An aspartate on a loop of the target, a HicB domain-containing protein from Lactobacillaceae, sits where the heavy and light chains of this antibody Fv meet. In the starting design, a heavy-chain histidine hydrogen-bonds to its backbone while a light-chain arginine pairs with its charge. All structures and binding effects here come from computational prediction, not from experiments.

Target sequence: MANDQKDKRFLLRLDQALYDRLALEANRANQSVNMYIVSLLSENHGTKSFENRQIIGQTVSGADVNMDNGLVLVSGIYYRYLINDNSEVDDKAKYAVIEANGNILTLQKI

Starting Fv: VH: QVQLVQSGAEVKKPGASVKVSCKASGYTFDILAVHWVRQAPGQGLEWMGRIMPEQGQTKYAPRLQDRVTMTRDTSTSTVYMELSSLRSEDTAVYYCARPGATPSPEGDDNDYWGQGTTVTVSS VL: DVVMTQSPLSLPVTLGQPASISCKSSQSLQNSNGENFLNWFQQRPGQSPRRLIYKASNRLSGVPDRFSGSGSGTDFTLKISRVEAEDVGVYYCMQSRKYPFTFGQGTRLEIK

Computed backbone of the complex, before any changes:
Amino acid sequence: MANDQKDKRFLLRLDQALYDRLALEANRANQSVNMYIVSLLSENHGTKSFENRQIIGQTVSGADVNMDNGLVLVSGIYYRYLINDNSEVDDKAKYAVIEANGNILTLQKI
Amino acid sequence: QVQLVQSGAEVKKPGASVKVSCKASGYTFDILAVHWVRQAPGQGLEWMGRIMPEQGQTKYAPRLQDRVTMTRDTSTSTVYMELSSLRSEDTAVYYCARPGATPSPEGDDNDYWGQGTTVTVSS
Amino acid sequence: DVVMTQSPLSLPVTLGQPASISCKSSQSLQNSNGENFLNWFQQRPGQSPRRLIYKASNRLSGVPDRFSGSGSGTDFTLKISRVEAEDVGVYYCMQSRKYPFTFGQGTRLEIK
């Protein structure tokens, strides 16, 4: 493949239900899951990433934070998290996503 | 093929400091938290704290909070644990560990542990 | 701090027989989603620890199915259905519900 150095590959961690929905939608569009995801990201490309446009302002339960590995589940996708004030996560509390930088979310207790 | 390789054994006097390194290969540090756990001779395990390598945010065990500092160097994929004002009870094997991402759509990611670094504090 | 208490602390077992290790916590390890943040680790002689079980009952990839975890709230159990020679070592429970994360004192498993 003469110019495949332009392709970037990375690991995307998805909740199973979200993956199944994307796979179904991709099949309906007669596309691979990869092509379908790329098409969605391309349609929403602007001055901010597709993830930023959909995730900033979302509410996350503290119960969806895993303090051991540093992941949080938001709308079927696992992200790395930071707590804005570095407080310990309260699993009974709600958090707003106030910033997204790549796959790292900054969470603020509401 | 993730590996965590720690720096070599250290012998220190009471009151000194020690800085142990943990170099990761096979993944980037912006993925998962890195923890430090120590084990005194013949004893159990004690959690010391963890660092989120990408931003360097830390949480420390309260017993050690005044003496422990965890840092990272993302350009070398290395995290560090520094323990100051060493005492004889700090004699231990010090481990770094990176928990896996579980669950994951590709199946569970593995946990990885460094080989351990022996720190001996002798008067 | 959440105190983790293991029993027994010493566990001699005949090869091929079952083994059971209890772990009790001073506070509930269950979050509001009903998940129990209890982990089991194995440390073979001269080696680094290895996680076997997360969230009370989930085996990590590569852990033999003779290992199983159960329990909820404050009472947890690790079982080995048939002990093999390679299972010799010290087993620790650890809670990851609240900082600081804390370990039990360990259970030394030996072959009689």

Numbering runs sequentially along each chain, without an antibody scheme, and that aspartate is target D68. Binder residues are marked heavy or light.

## Mutant 1: light S32F/N33Y

Where light S32F/N33Y is made, predicted affinity is essentially preserved. In CDR-L1, light S32 hydrogen-bonds to both the backbone and side chain of target D91. Phenylalanine keeps only the bond made by its own backbone and adds packing. Light Y33, like the asparagine before it, rests on target A63 and bonds to D64. The rings apparently fit without adding much, so the starting design remains the current lead.

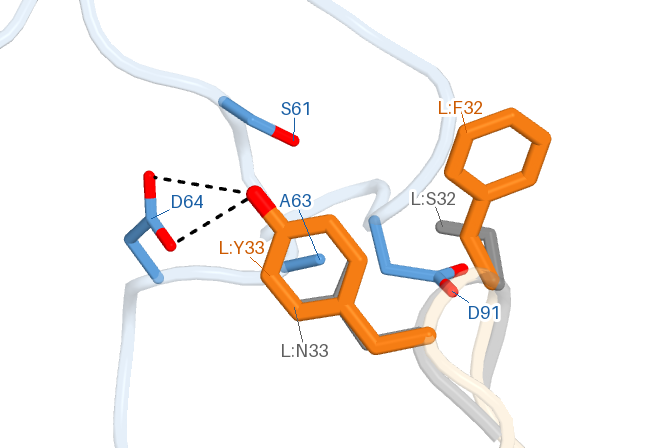
Light S32F/N33Y near target A63, D64 and D91, with the old binder overlaid on the new pose, old side chains gray, new ones orange and target residues blue. The close-ups each come from a single predicted structure, whose polar contacts are dashed; the description keeps to bonds found in a majority of the models.

## Mutant 2: heavy I31A, light R97Y

For this binder, heavy I31A with light R97Y is predicted to help binding. In CDR-L3, light R97 gives up a salt bridge to target D91, but the tyrosine both hydrogen-bonds to that aspartate and packs against it. In CDR-H1, heavy A31 loses most of the isoleucine's contact with target R80. Heavy H35 also gains a bond to the side chain of target D68.

A ring with a polar tip may suit target D91 better than a flexible charge, though the two mutations cannot be separated. Both carry forward.

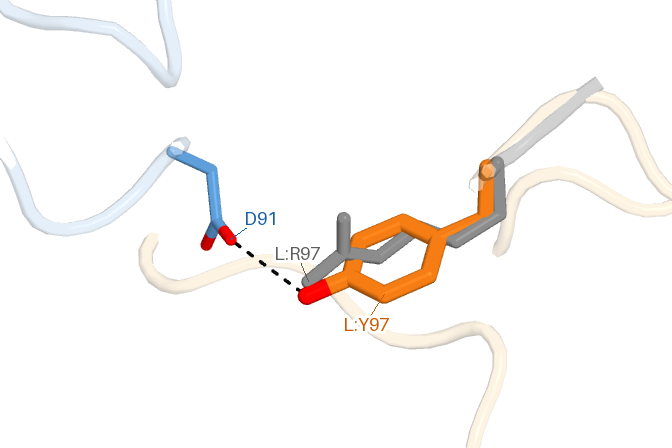
Light R97Y beside target D91.

## Mutant 3: heavy K59N, light S32N

Once heavy K59N and light S32N are introduced, the modelled interaction persists much as before. Heavy K59, in CDR-H2, packs against target N86 and bonds to its backbone, whereas asparagine bonds to its side chain. Light N32 keeps its backbone bond to target D91 but trades the serine's other bonds for packing.

Nearby, heavy R50 and Q57 gain bonds to target Y81 and N86 respectively, while heavy D30 loses a bond to target R80 and heavy M52 comes off target Y81. The exchanges seem to cancel, and the current lead stays.

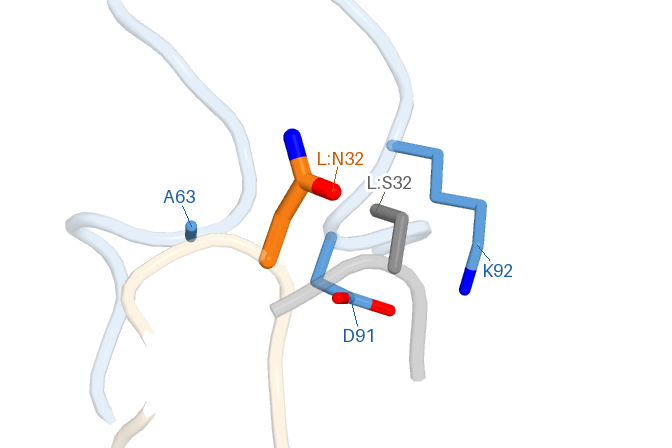
Light S32N with target A63, D91 and K92.

## Mutant 4: heavy T58P, light F101R

In terms of predicted binding, heavy T58P with light F101R makes the binder far inferior to the current lead. The backbone of heavy T58 bonds to target N86, and proline, which lacks an amide hydrogen, only grazes it. Light F101, in CDR-L3, lies against target M67 and D68. Arginine hardly reaches either and forms no salt bridge, so a nearby opposite charge is no guarantee of pairing.

Light Y99 gains a bond to the target M67 backbone, but heavy H35 loses its bond to the target D68 side chain, and CDR-L1 loosens around target A63. Neither mutation is kept.

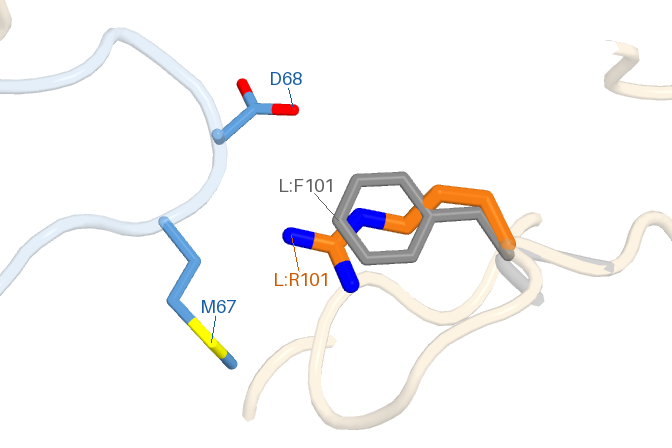
Light F101R near target M67 and D68, with the old binder overlaid on the new pose.

## Mutant 5: heavy E54Y/K59N

Think of heavy E54Y/K59N as neutral for predicted binding. Heavy E54 touches target I104, and tyrosine extends that to packing against L82 and a hydrogen bond with N101. However, heavy Q55 comes off target I104, and heavy N59 scarcely meets target N86. CDR-H2 seems to redistribute its contacts without a net gain, so the current lead is unchanged.

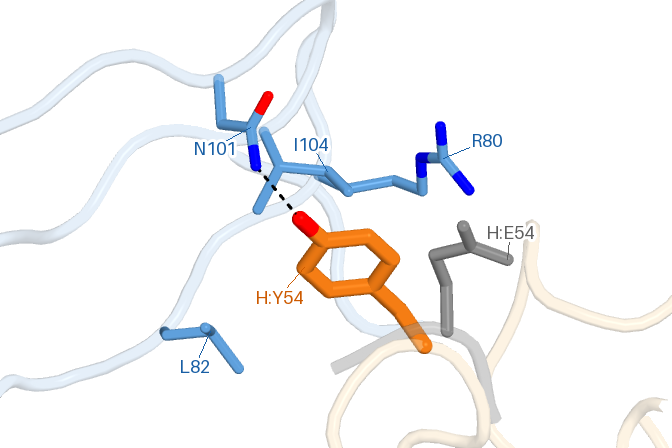
Heavy E54Y among target R80, L82, N101 and I104.

## Mutant 6: heavy L32K, light N33D

Where heavy L32K and light N33D are made, predicted affinity falls sharply. Heavy L32, in CDR-H1, sits against target N69 and L71, while light N33 bonds to target D64 and the A63 backbone. The mutant cannot be placed reliably, so its contacts are unknown. Plausibly, lysine puts a charge against a hydrophobic leucine and aspartate repels target D64. The pair is dropped.

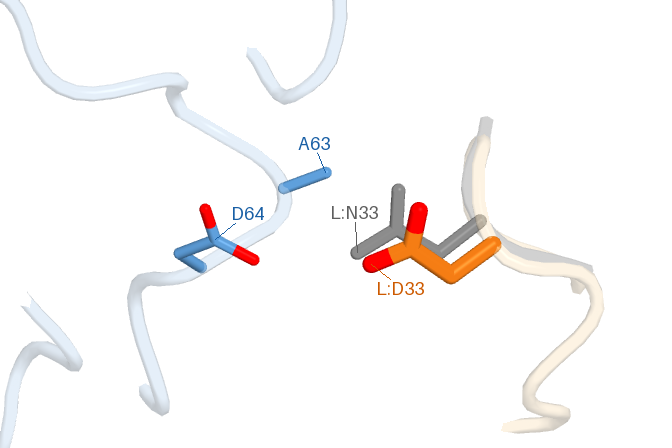
Light N33D beside target A63 and D64, with the mutant overlaid on the earlier design's pose.

## Mutant 7: heavy A101W, light N31Y

For this binder, heavy A101W with light N31Y is expected to hinder binding. In CDR-H3, heavy A101 bonds through its backbone to target N69. Tryptophan instead spreads over target R13, L71 and Y78. Light Y31 packs against target A63 and D91 but lacks the asparagine's bond to the A63 backbone.

Heavy D30, heavy H35 and light S32 also lose hydrogen bonds. The extra packing apparently fails to repay those losses, and the current lead stands.

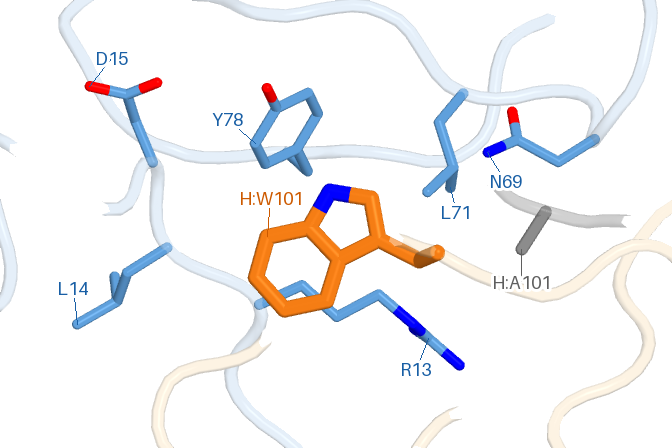
Heavy A101W with target R13, N69, L71 and Y78.

## Mutant 8: heavy L32F/P99L

Once heavy L32F/P99L is introduced, the computed interaction weakens greatly. Heavy L32 and heavy P99, in CDR-H3, together cover target D68, N69 and L71. No dependable pose emerges for the mutant. Larger hydrophobic side chains may fit this loop poorly, or losing proline may reshape CDR-H3, but both explanations are guesses. Neither mutation carries forward.

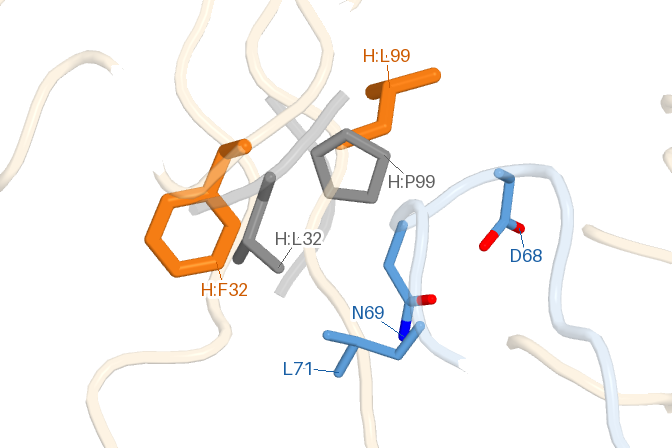
Heavy L32F/P99L near target D68, N69 and L71.

## Mutant 9: heavy A31V/P99R

In terms of predicted binding, heavy A31V/P99R makes the binder superior to the current lead. Heavy R99 retains proline's packing against target D68 and N69 and adds a salt bridge to D68. Heavy V31, like alanine, only brushes target R80, and heavy G100 loses its backbone bond to target N69.

The salt bridge is the likeliest explanation, although arginine is not tested alone. Evidently this position needs neither proline nor a small side chain. This mutant becomes the current lead.

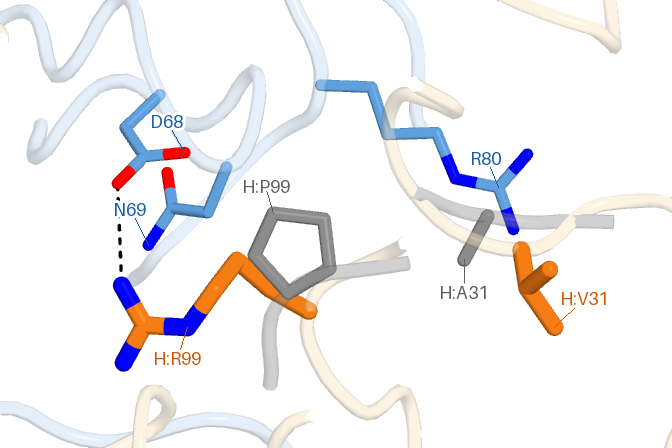
Heavy A31V/P99R with target D68, N69 and R80, the old binder overlaid on the new pose.

## Mutant 10: light N33F/K98M

Think of light N33F/K98M as a major downgrade to predicted binding. Light N33 bonds to target A63 and D64, while light K98, in CDR-L3, only skims target M67 and E88. The mutant's placement is too uncertain to read contacts from.

The tyrosine tolerated in mutant 1 still bonds to target D64, which a phenylalanine side chain cannot do. That may matter, though losing the lysine could also contribute. The current lead stays.

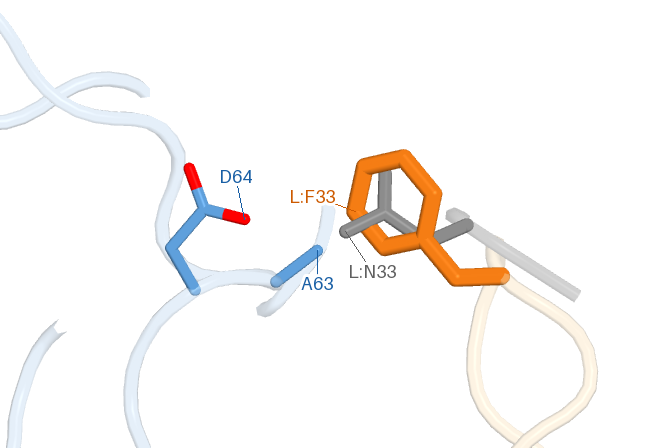
Light N33F beside target A63 and D64.

## Mutant 11: heavy M52F/P105A

Where heavy M52F/P105A is made, predicted affinity climbs. In CDR-H2, heavy F52 lies against target G70 and Y81, just as methionine does. In CDR-H3, heavy A105 gives up proline's contact with target Y19, and light N33 also stops packing against target A63.

The contacts alone do not explain the gain. A rigid ring may fill the same space better, or alanine may relax the loop. Both mutations join the current lead.

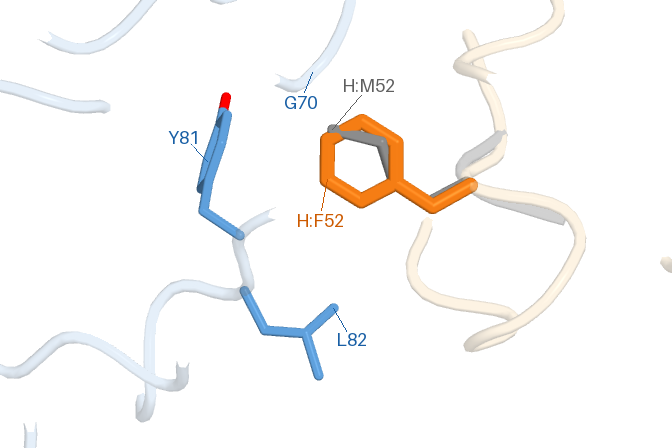
Heavy M52F with target G70, Y81 and L82.

## Mutant 12: heavy R50Q, light N31G

For this binder, heavy R50Q with light N31G severely hinders modelled binding. Heavy R50 is only marginally in contact with target Y81, and glutamine finds a bond to the target M67 backbone. Light G31, however, loses the bond to target A63 and most of the packing against D91. The pose shifts, and light N33 loses its bond to target D64. Light N31 may help hold CDR-L1 in position, though either mutation could drive the shift. Both are discarded.

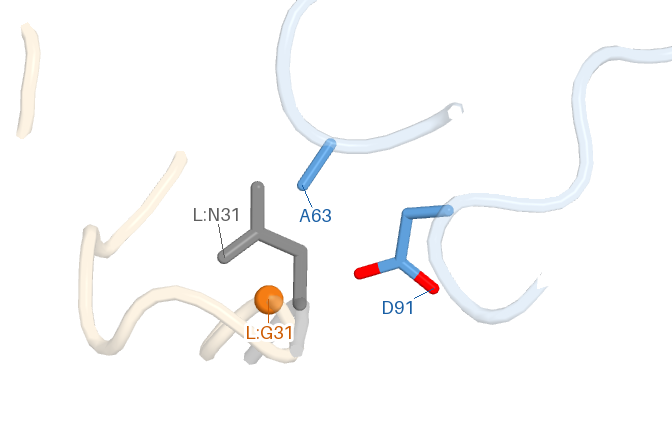
Light N31G near target A63 and D91.

## Mutant 13: heavy F29Y, light N31R

Once heavy F29Y and light N31R are introduced, the predicted interaction weakens. In CDR-H1, heavy Y29 loses phenylalanine's faint contact with target L11. Light R31 packs against target A63 and D91, but bonds to the backbones of G62 and V65 in place of A63.

The pose shifts again, with light F37 meeting target N66 and light S32 losing a bond to target D91. The longer side chain may make its new contacts at its neighbor's expense. The current lead is retained.

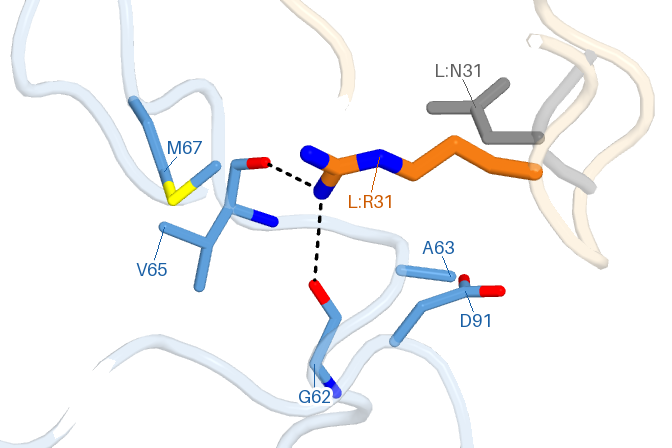
Light N31R among target G62, A63, V65 and D91.

## Mutant 14: heavy G100L, light K98V

In terms of predicted binding, heavy G100L with light K98V leaves the binder far inferior to the current lead. Heavy G100 has no consistent target contact, and light K98 only grazes target M67 and E88. The mutant has no trustworthy pose, so contacts cannot explain the loss. Glycine may permit a turn next to heavy R99, or valine may disturb CDR-L3. Neither mutation is kept.

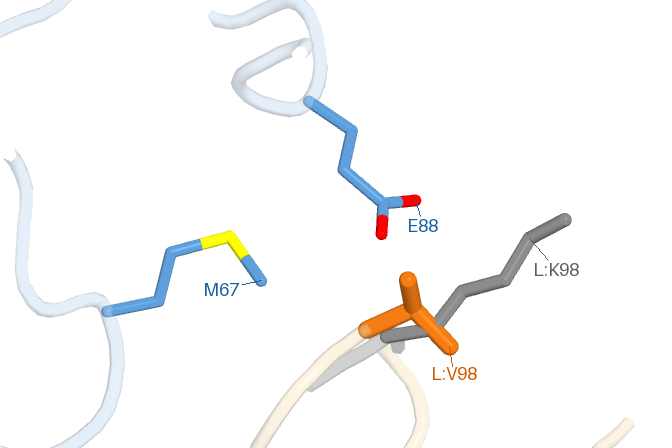
Light K98V near target M67 and E88, with the mutant overlaid on the earlier design's pose.

## What the predictions favor

The best design overall is mutant 11, which carries heavy I31V/M52F/P99R/P105A and light R97Y relative to the start. It is predicted to bind far better than the starting Fv, and its interface is modelled with confidence.

Final Fv: VH: QVQLVQSGAEVKKPGASVKVSCKASGYTFDVLAVHWVRQAPGQGLEWMGRIFPEQGQTKYAPRLQDRVTMTRDTSTSTVYMELSSLRSEDTAVYYCARRGATPSAEGDDNDYWGQGTTVTVSS VL: DVVMTQSPLSLPVTLGQPASISCKSSQSLQNSNGENFLNWFQQRPGQSPRRLIYKASNRLSGVPDRFSGSGSGTDFTLKISRVEAEDVGVYYCMQSYKYPFTFGQGTRLEIK

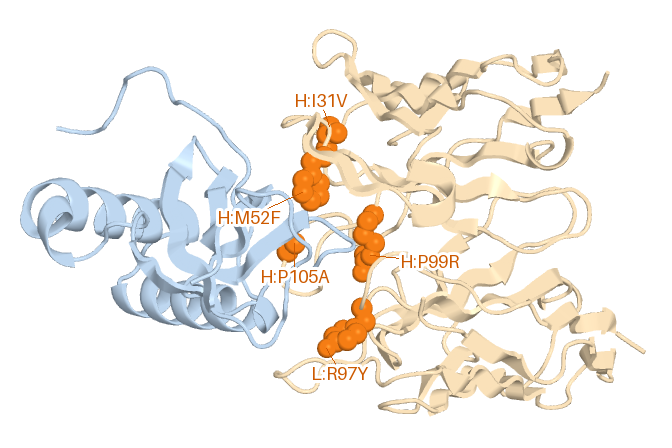
The final complex, with the target pale blue, the binder pale orange and side chains that differ from the start as orange spheres.

The predictions favor surrounding target D68 with positive charge and hydrogen bonds, here from heavy R99, light R51 and heavy H35. Around that center they favor hydrophobic packing: light Y99 and F101 on target M67, heavy L32 on target L71, and heavy F52 on target G70 and Y81.

Farther out, compact polar side chains do well, with light N31, S32 and N33 bonding to target A63, D64 and D91, supported by light Y97. Heavy Q57, T58 and K59 hold target N86, and acidic heavy D30 and E54 pair with target R80.

The modelled results argue against trading hydrogen bonds for bulk, replacing light N31, heavy L32 or light F101, or removing the side-chain donor at light N33. They also suggest caution with heavy G100 and light K98, despite how little these touch the target. Because every mutation is tested alongside another, each single-position preference remains an inference.